# A helical minibinder against a halobacterial nucleic acid-binding protein

The starting design is an 89-residue helical minibinder that rests mainly its first, second and fourth helices against a nucleic acid-binding protein from Halobacteria.

Target sequence: MIVVDTSAFVSLAVGDVLDIVLEEYSVHTTQHVHDELAETATSDDGHGDAADAVLDSVAAITVHESPDPSIETSRIDAGEASCIELANNEEASFLITDDLRALPELQALTDAQVAISPIVLRALVTRDVLSAAVARDRLDQIAQSRDWLGAPIYRRAQELFE

Starting binder: SAAARRSASKYLQLFLFALDVGDPNVARALGFLRKFMAARGLSADEAIERVIERMGGELQYERADRFFEESGDEELLEAWRRRREELRQ

Predicted complex (target, then binder):
């Protein structure tokens, strides 16, 4: 099982790999993340379309009830805090998020490895359900949609495929 | 099958994901497999059979080769090597 937050769900959806990930892995998230996706889906843009795609697949996602988290900070919002609590309660090994700014603080609050969504593409290549060439194309698709080109998160993502 | 992978127990799923990503924390990944074995009352051979049922790629097999060699668990390593040899035939 893997714990996935809003930012990572949007990336997987814009990368057109969401269905494969849900087929291959047990994906868990929180009610807070679900509510964030519902709000994002009201936008008439590519991220709104991505959030709709996630919500359309919600039957294949395990959504946990999440009371208001006790570890919210100015840099960690309710969605992220709820995912930390879920990862700790379920003993998850990975929390998947694309919020690079929060990543050090998230990592300090959980024993789970906090990783960016392209690590899931690498796992799918290892599992032989995507070729390395297709995975690279989907990473570039994410990077274009999320405006990662030239950003630190894209460099981190490329390193996962070296 | 994809349905079989989703129906796998929590600990088996955690172990398989750690293999798929190449998680350097061997002790944590081994801990997941041992928890799976304890929860289901499985021997090393039975646990490896369940692991192999969820695998299908040569890169997965190569990562598992390195994992079990580094794990320090001789019973699991021997069980893995027996089934790994069958896969080559």
């Amino acid at each position: 099982m893997i714990v996935v937050d809003t930012s990572a769900f949007v990336s997987l959806a814009v990368g057109d790999v969401l269905d494969i990930v849900l087929e291959e892995y047990s994906v868990h998230t929180t009610q807070h993340v679900h509510d964030e996706l519902a709000e994002t889906a009201t936008s008439d843009d590519g991220h709104g379309d991505a959030a709709d795609a996630v919500l359309d697949s919600v039957a294949a996602i395990t959504v946990h009830e999440s009371p208001d988290p006790s570890i919210e900070t100015s840099r960690i919002d309710a969605g992220e805090a709820s995912c930390i609590e879920l990862a700790n309660n379920e003993e998850a090994s990975f929390l998947i998020t694309d919020d690079l700014r929060a990543l050090p603080e998230l990592q300090a609050l959980t024993d789970a490895q906090v990783a960016i969504s392209p690590i899931v593409l690498r796992a799918l290549v290892t599992r032989d359900v995507l070729s390395a060439a297709v995975a690279r194309d989907r990473l570039d698709q994410i990077a274009q949609s999320r405006d990662w080109l030239g950003a630190p998160i894209y460099r981190r993502a490329q390193e996962l495929f070296e | 099958s994809a349905a079989a992978r989703r129906s796998a127990s929590k600990y088996l799923q955690l172990f398989l994901f750690a293999l798929d990503v190449g998680d350097p924390n061997v002790a944590r990944a081994l801990g997941f497999l041992r928890k799976f074995m304890a929860a289901r009352g499985l021997s090393a051979d039975e646990a490896i059979e369940r692991v192999i049922e969820r695998m299908g790629g040569e890169l997965q097999y190569e990562r598992a080769d390195r994992f079990f060699e580094e794990s320090g668990d001789e019973e699991l390593l021997e069980a893995w090597r027996r089934r790994r040899e069958e896969l080559r035939q």

Nothing here is measured: all structures and outcomes are computed predictions.

Along binder helix 1, K10 and Y11 meet the target's E90 and E91, while F17 and V21 cover a hydrophobic patch around target F94. Helix 2 passes the target's S93, and helix 4 leans on its T126. Each round mutates the baseline, the best design so far, and is judged against it.

## Helices 1 and 2 and their surroundings

Problem 1. Does R40->K, in binder helix 2, deserve priority when choosing binders to make?

Solution. Not particularly; predicted binding is about the same, and the baseline stays. Neither side chain touches the target steadily, and the positive charge is preserved.

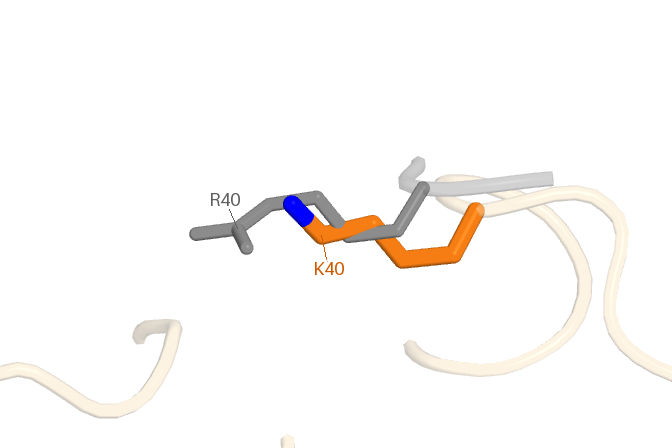
R40->K, with no target residue near enough to draw; close-ups show the old side chain in gray, the new in orange and target residues in blue. Only one of the repeated predictions is pictured each time, with dashes for its possible hydrogen bonds; a bond that most other predictions lack is treated as absent in the text.

Problem 2. Is V21->Q, in binder helix 1, bad news for binding?

Solution. Yes, the prediction is far worse, and the mutation is dropped. V21 packs against the target's F94 and I119, and its backbone hydrogen-bonds to target R122. With glutamine, no reliable pose emerges. A longer, polar side chain probably fits poorly against this hydrophobic patch.

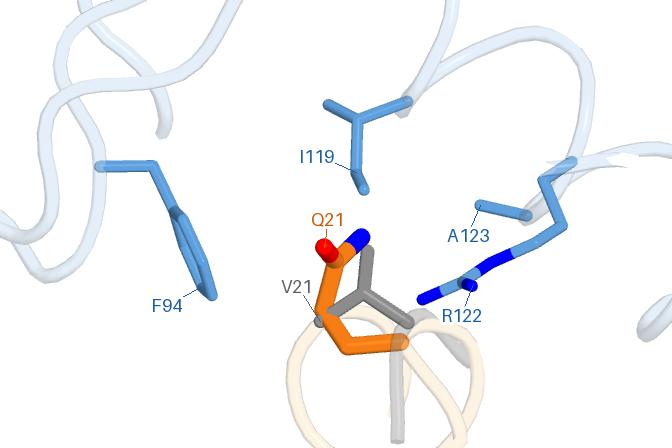
V21->Q with the target's F94, I119, R122 and A123.

Problem 3. Does L16->W, also in helix 1, improve binding?

Solution. No, predicted binding worsens, so L16 stays. Leucine and tryptophan both only graze the target's R127. Elsewhere, binder R54 gains a backbone hydrogen bond to R127, but binder A2 leaves target E23 and binder R5 loses its salt bridge to target E24. The bulky ring may shift how the helix lies.

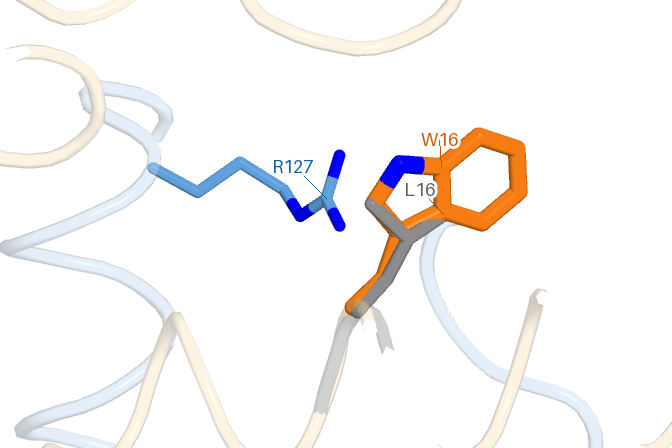
L16->W beside the target's R127.

Problem 4. With R28->E in helix 2 and R63->H in helix 4, does the binder hold on as well as before?

Solution. No, its modelled hold is far weaker, and neither mutation is kept. R28 originally packs on the target's S93 and hydrogen-bonds to its D111 backbone, while R63 bonds to and packs on target T126. The variant sits differently, with E28 against T126 and H63 out of steady contact. Glutamate may be unwelcome near the acidic D111, but the mutations cannot be judged separately.

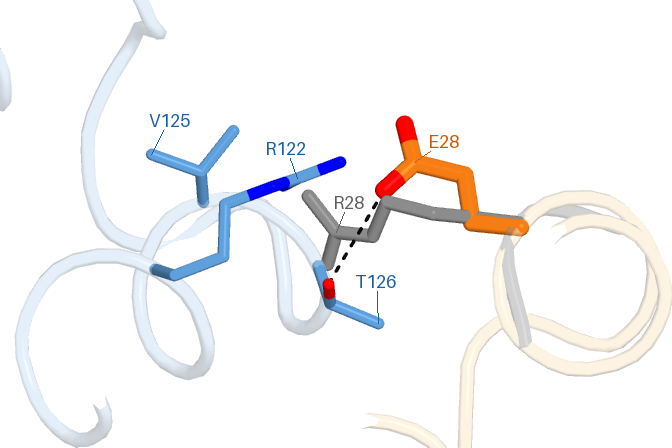
R28->E with the target's R122, V125 and T126, the old binder laid onto the new pose.

Problem 5. Is the F32->Y variant, altered in helix 2, a weaker or stronger partner?

Solution. Stronger, the prediction suggests, and it becomes the baseline. F32 simply packs on the target's S93. Tyrosine keeps that packing and hydrogen-bonds to the backbone of target E91 and S93, so its hydroxyl plausibly satisfies exposed polar groups. Binder R54 also gains a backbone bond to target R127, while binder R5 stops packing there.

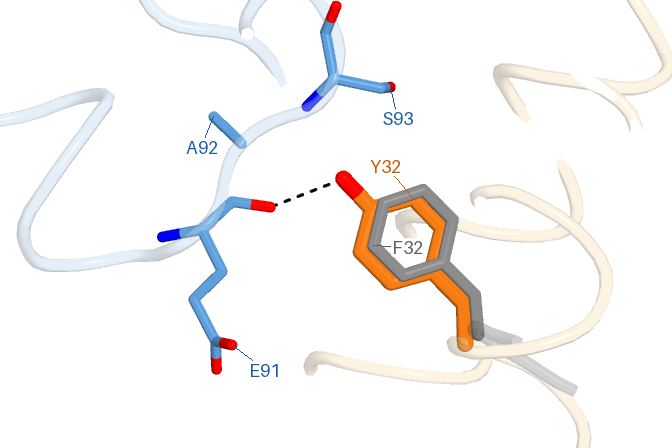
F32->Y with the target's E91, A92 and S93.

Problem 6. Should a variant combining Y32->F with R83->Y, in helix 5, be prioritized?

Solution. No, predicted binding falls, and the baseline stands. Removing the hydroxyl removes the bonds to the target's E91 and S93 backbone. Binder R28 also loses its packing on S93, and binder R54 its bond to target R127. Position 83 makes no steady contact either way, so reversing the previous round is the likelier cause.

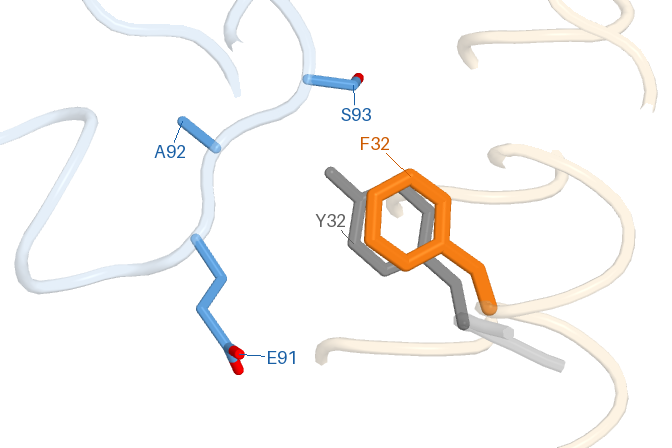
Y32->F with the target's E91, A92 and S93.

## Helix 1 and the surface around target F94

Problem 7. Is F17->I in helix 1, together with Q60->K in helix 4, bad news?

Solution. Yes, predicted binding is far worse, and both are discarded. F17 nestles among the target's I2, Y25, F94 and A123, and Q60 packs on its T126 and R127. The variant has no dependable pose. Isoleucine may underfill the ring's space, and lysine may be repelled by R127; either could be responsible.

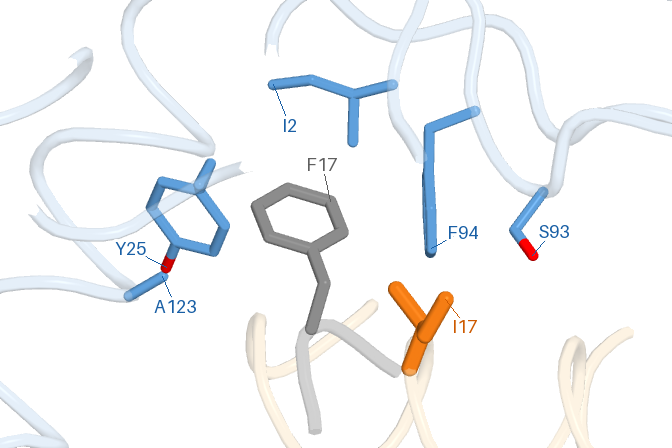
F17->I with the target's I2, Y25, S93, F94 and A123.

Problem 8. Does V21->T, in helix 1, improve binding?

Solution. No, it is computed to be far worse, so valine stays. Threonine has much the same shape and keeps the packing on target F94 and I119 and the backbone bond to target R122. Only binder Y11's hydrogen bond to target E91 disappears. The contacts hardly explain so large a drop.

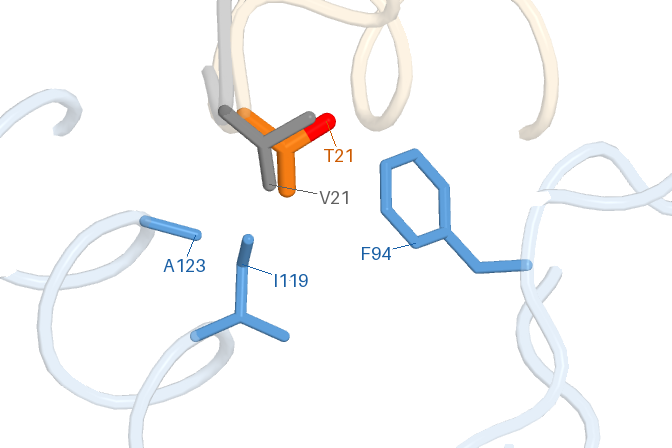
V21->T with the target's F94, I119 and A123.

Problem 9. Does the binder hold on as well with K10->N and V21->M, both in helix 1?

Solution. No, the predicted hold is far weaker, and the pair is rejected. K10 packs on the target's M1 and forms a salt bridge with its E90, and V21 sits on its F94 and I119. The variant cannot be placed with confidence. Asparagine lacks lysine's charge and reach, and methionine may crowd valine's space, but their effects are not separable.

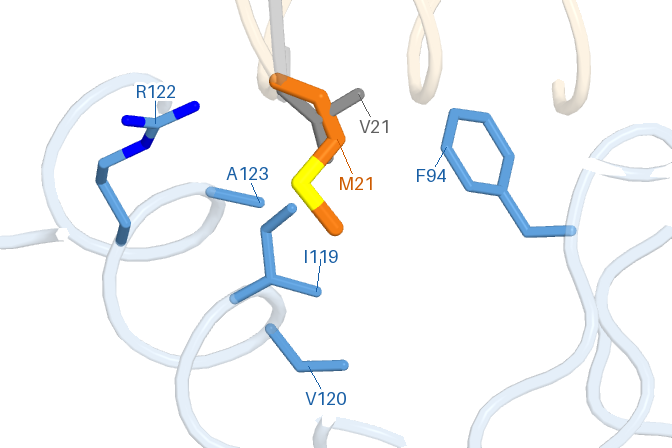
V21->M with the target's F94, I119, V120, R122 and A123.

Problem 10. Does L14->N, in helix 1, make a weaker or stronger partner?

Solution. A stronger one, by prediction, and it is carried forward. Leucine packs on the target's M1 and A92. Asparagine instead hydrogen-bonds to the backbone of target M1 and E91 and packs on S93, suggesting that exposed backbone here suits a small amide. Nearby, binder Y32 trades its bonds to the target's E91 and S93 backbone for bonding to A92, and binder R28 moves from target S93 to Q113.

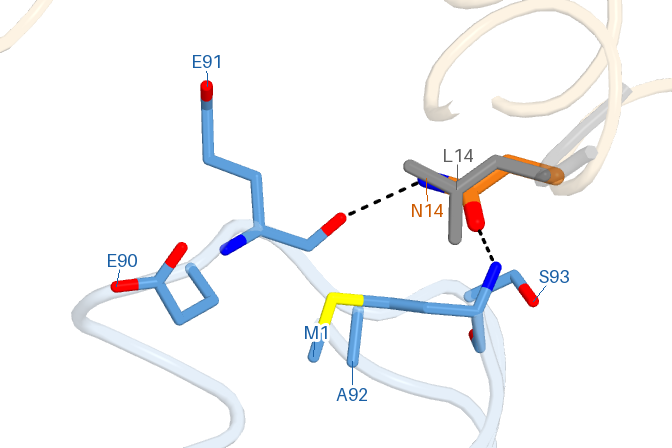
L14->N with the target's M1, E90, E91, A92 and S93.

Problem 11. Should V21->T be prioritized when paired with G57->S, in the loop before binder helix 4?

Solution. Yes, predicted binding rises, and both join the baseline. T21 still packs on target F94 and I119, though the backbone bond to R122 goes. Where glycine has no steady contact, S57 hydrogen-bonds to the target's T126 backbone. New backbone bonds join binder N14 to target S93, and binder D23 and N25 to target Q113, while D23 leaves F94 and binder R28 leaves Q113.

Since V21->T alone fares badly in round 8, its effect seems to depend on context. S57, the earlier arrival of N14, or both could make the difference.

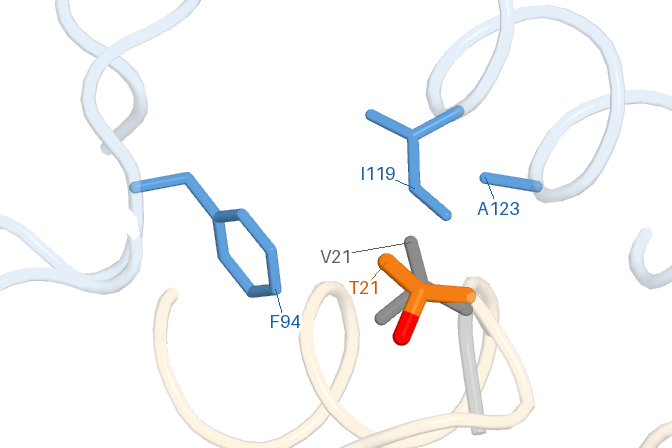
V21->T with the target's F94, I119 and A123.

Problem 12. Is K10->I, in helix 1, bad news?

Solution. Yes, modelled binding drops, and lysine stays. Isoleucine still packs on target M1 but forfeits the salt bridge to E90 and the hydrogen bond to its backbone. Binder D23 and N25 also lose contacts with target Q113, and binder Y32 its bond to target E91, present again in this baseline. Lysine's charged tip apparently supplies something that packing alone cannot.

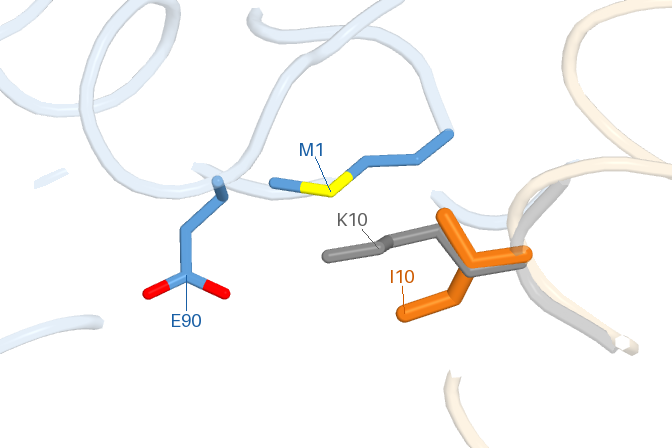
K10->I with the target's M1 and E90.

## Contacts near target S93, D111 and T126

Problem 13. Does Y32->A in helix 2, with R63->Q in helix 4, improve binding?

Solution. No, the prediction is roughly neutral, and the baseline remains. Alanine gives up all of tyrosine's bonding and packing along target E91, A92 and S93. Q63 only brushes target T126, to which R63 hydrogen-bonds, but it removes a positive charge near target R122. Binder L59 gains packing on target V125, while binder D20 and N25 lose some. Relieved repulsion might offset the losses, or Y32 may matter less with N14 present.

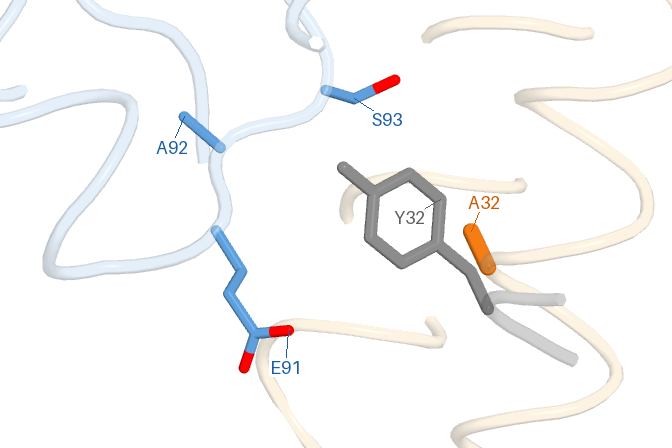
Y32->A with the target's E91, A92 and S93.

Problem 14. Does the F17->H variant, altered in helix 1, hold on as well as before?

Solution. No, it is predicted to hold far less well and is dropped. Phenylalanine's packing among target I2, Y25, F94 and A123 gives way to no trustworthy pose. Histidine is aromatic but smaller and more polar. Taken with round 7, this suggests the site needs a large, nonpolar ring.

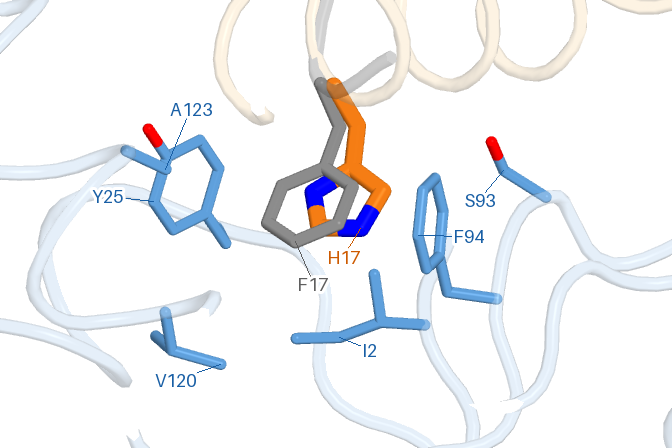
F17->H with the target's I2, Y25, S93, F94, V120 and A123, the variant laid onto the earlier design's pose.

Problem 15. Is the R28->K variant, altered in helix 2, a weaker or stronger partner?

Solution. Neither, according to the prediction, so arginine stays. Lysine keeps the packing on target D111 and the hydrogen bond to its backbone. The bond to target A92 goes, as does binder Y32's to target E91. Either long, positive side chain seems to serve here.

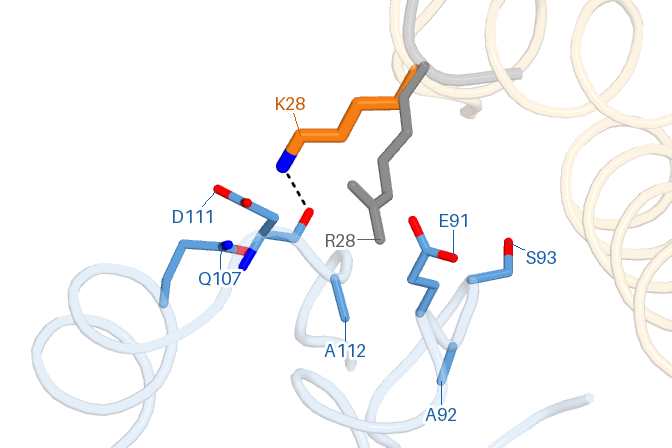
R28->K with the target's E91, A92, S93, Q107, D111 and A112.

Problem 16. Should D20->H in helix 1, combined with R28->Q, be prioritized?

Solution. No, predicted binding falls sharply, and neither is adopted. H20 retains aspartate's hydrogen bonds and packing around target Y25, A123 and T126, but merely packs on R127 instead of forming a salt bridge. Q28 retains only its bond to the target's D111 backbone. Binder N14, N25 and Q60 lose contacts too. Each mutation removes a charge near an oppositely charged target residue, so either may contribute.

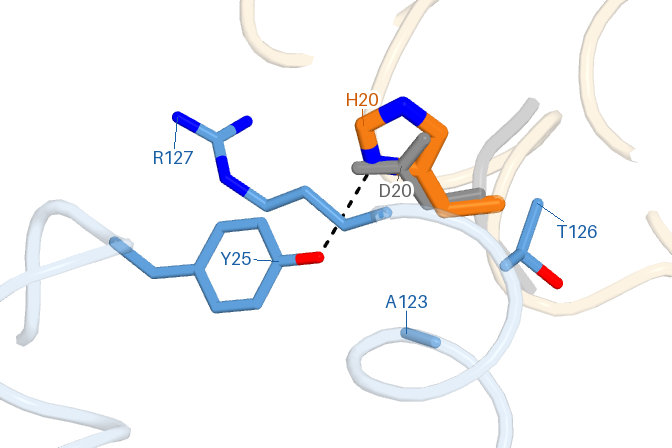
D20->H with the target's Y25, A123, T126 and R127.

Problem 17. Is N25->D, in the loop between binder helices 1 and 2, bad news?

Solution. It is predicted to be neither good nor bad, and the baseline stays. Both residues pack on target Q113 and hydrogen-bond to it through their own backbone, which probably explains why the added charge matters little.

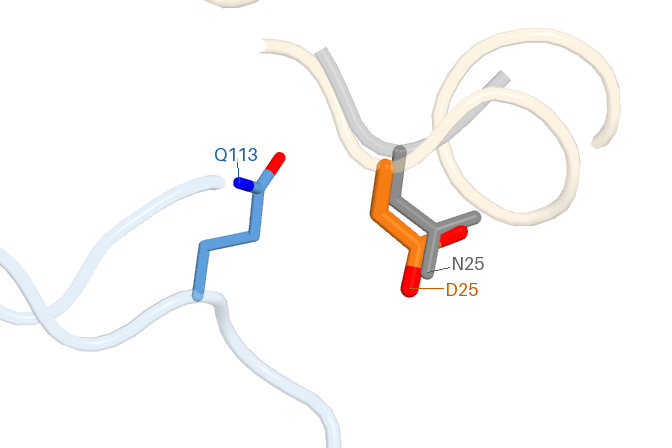
N25->D beside the target's Q113.

## What this target wants

The best design comes from round 11 and carries L14->N, V21->T, F32->Y and G57->S. Its modelled interface is confident, and it is predicted to bind far better than the starting design.

Final binder: SAAARRSASKYLQNFLFALDTGDPNVARALGYLRKFMAARGLSADEAIERVIERMGSELQYERADRFFEESGDEELLEAWRRRREELRQ

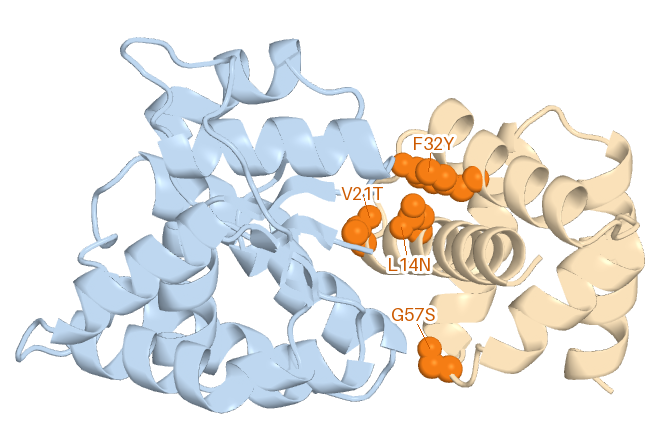
The final complex, with the target in pale blue, the binder in pale orange and side chains that differ from the start as orange spheres.

The predictions favor a hydrophobic center on binder helix 1, with phenylalanine at 17 and a small, branched residue at 21 against the patch around target F94. Threonine at 21 is favored only in the design that also has N14 and S57.

Around that center, they favor hydrogen bonds to exposed target backbone: asparagine at binder position 14, tyrosine over phenylalanine at 32, and possibly serine at 57. Y32 can, however, be given up alongside R63->Q at little predicted cost. They also favor complementary charges, with binder K10 at target E90, arginine or lysine at binder position 28 near target D111 and, less certainly, binder D20 at target R127.

The changes to avoid, on these predictions, are a smaller or polar residue at binder position 17, a long side chain at 21, tryptophan at 16, and loss of the charge at 10 or of the charges at 20 and 28 together.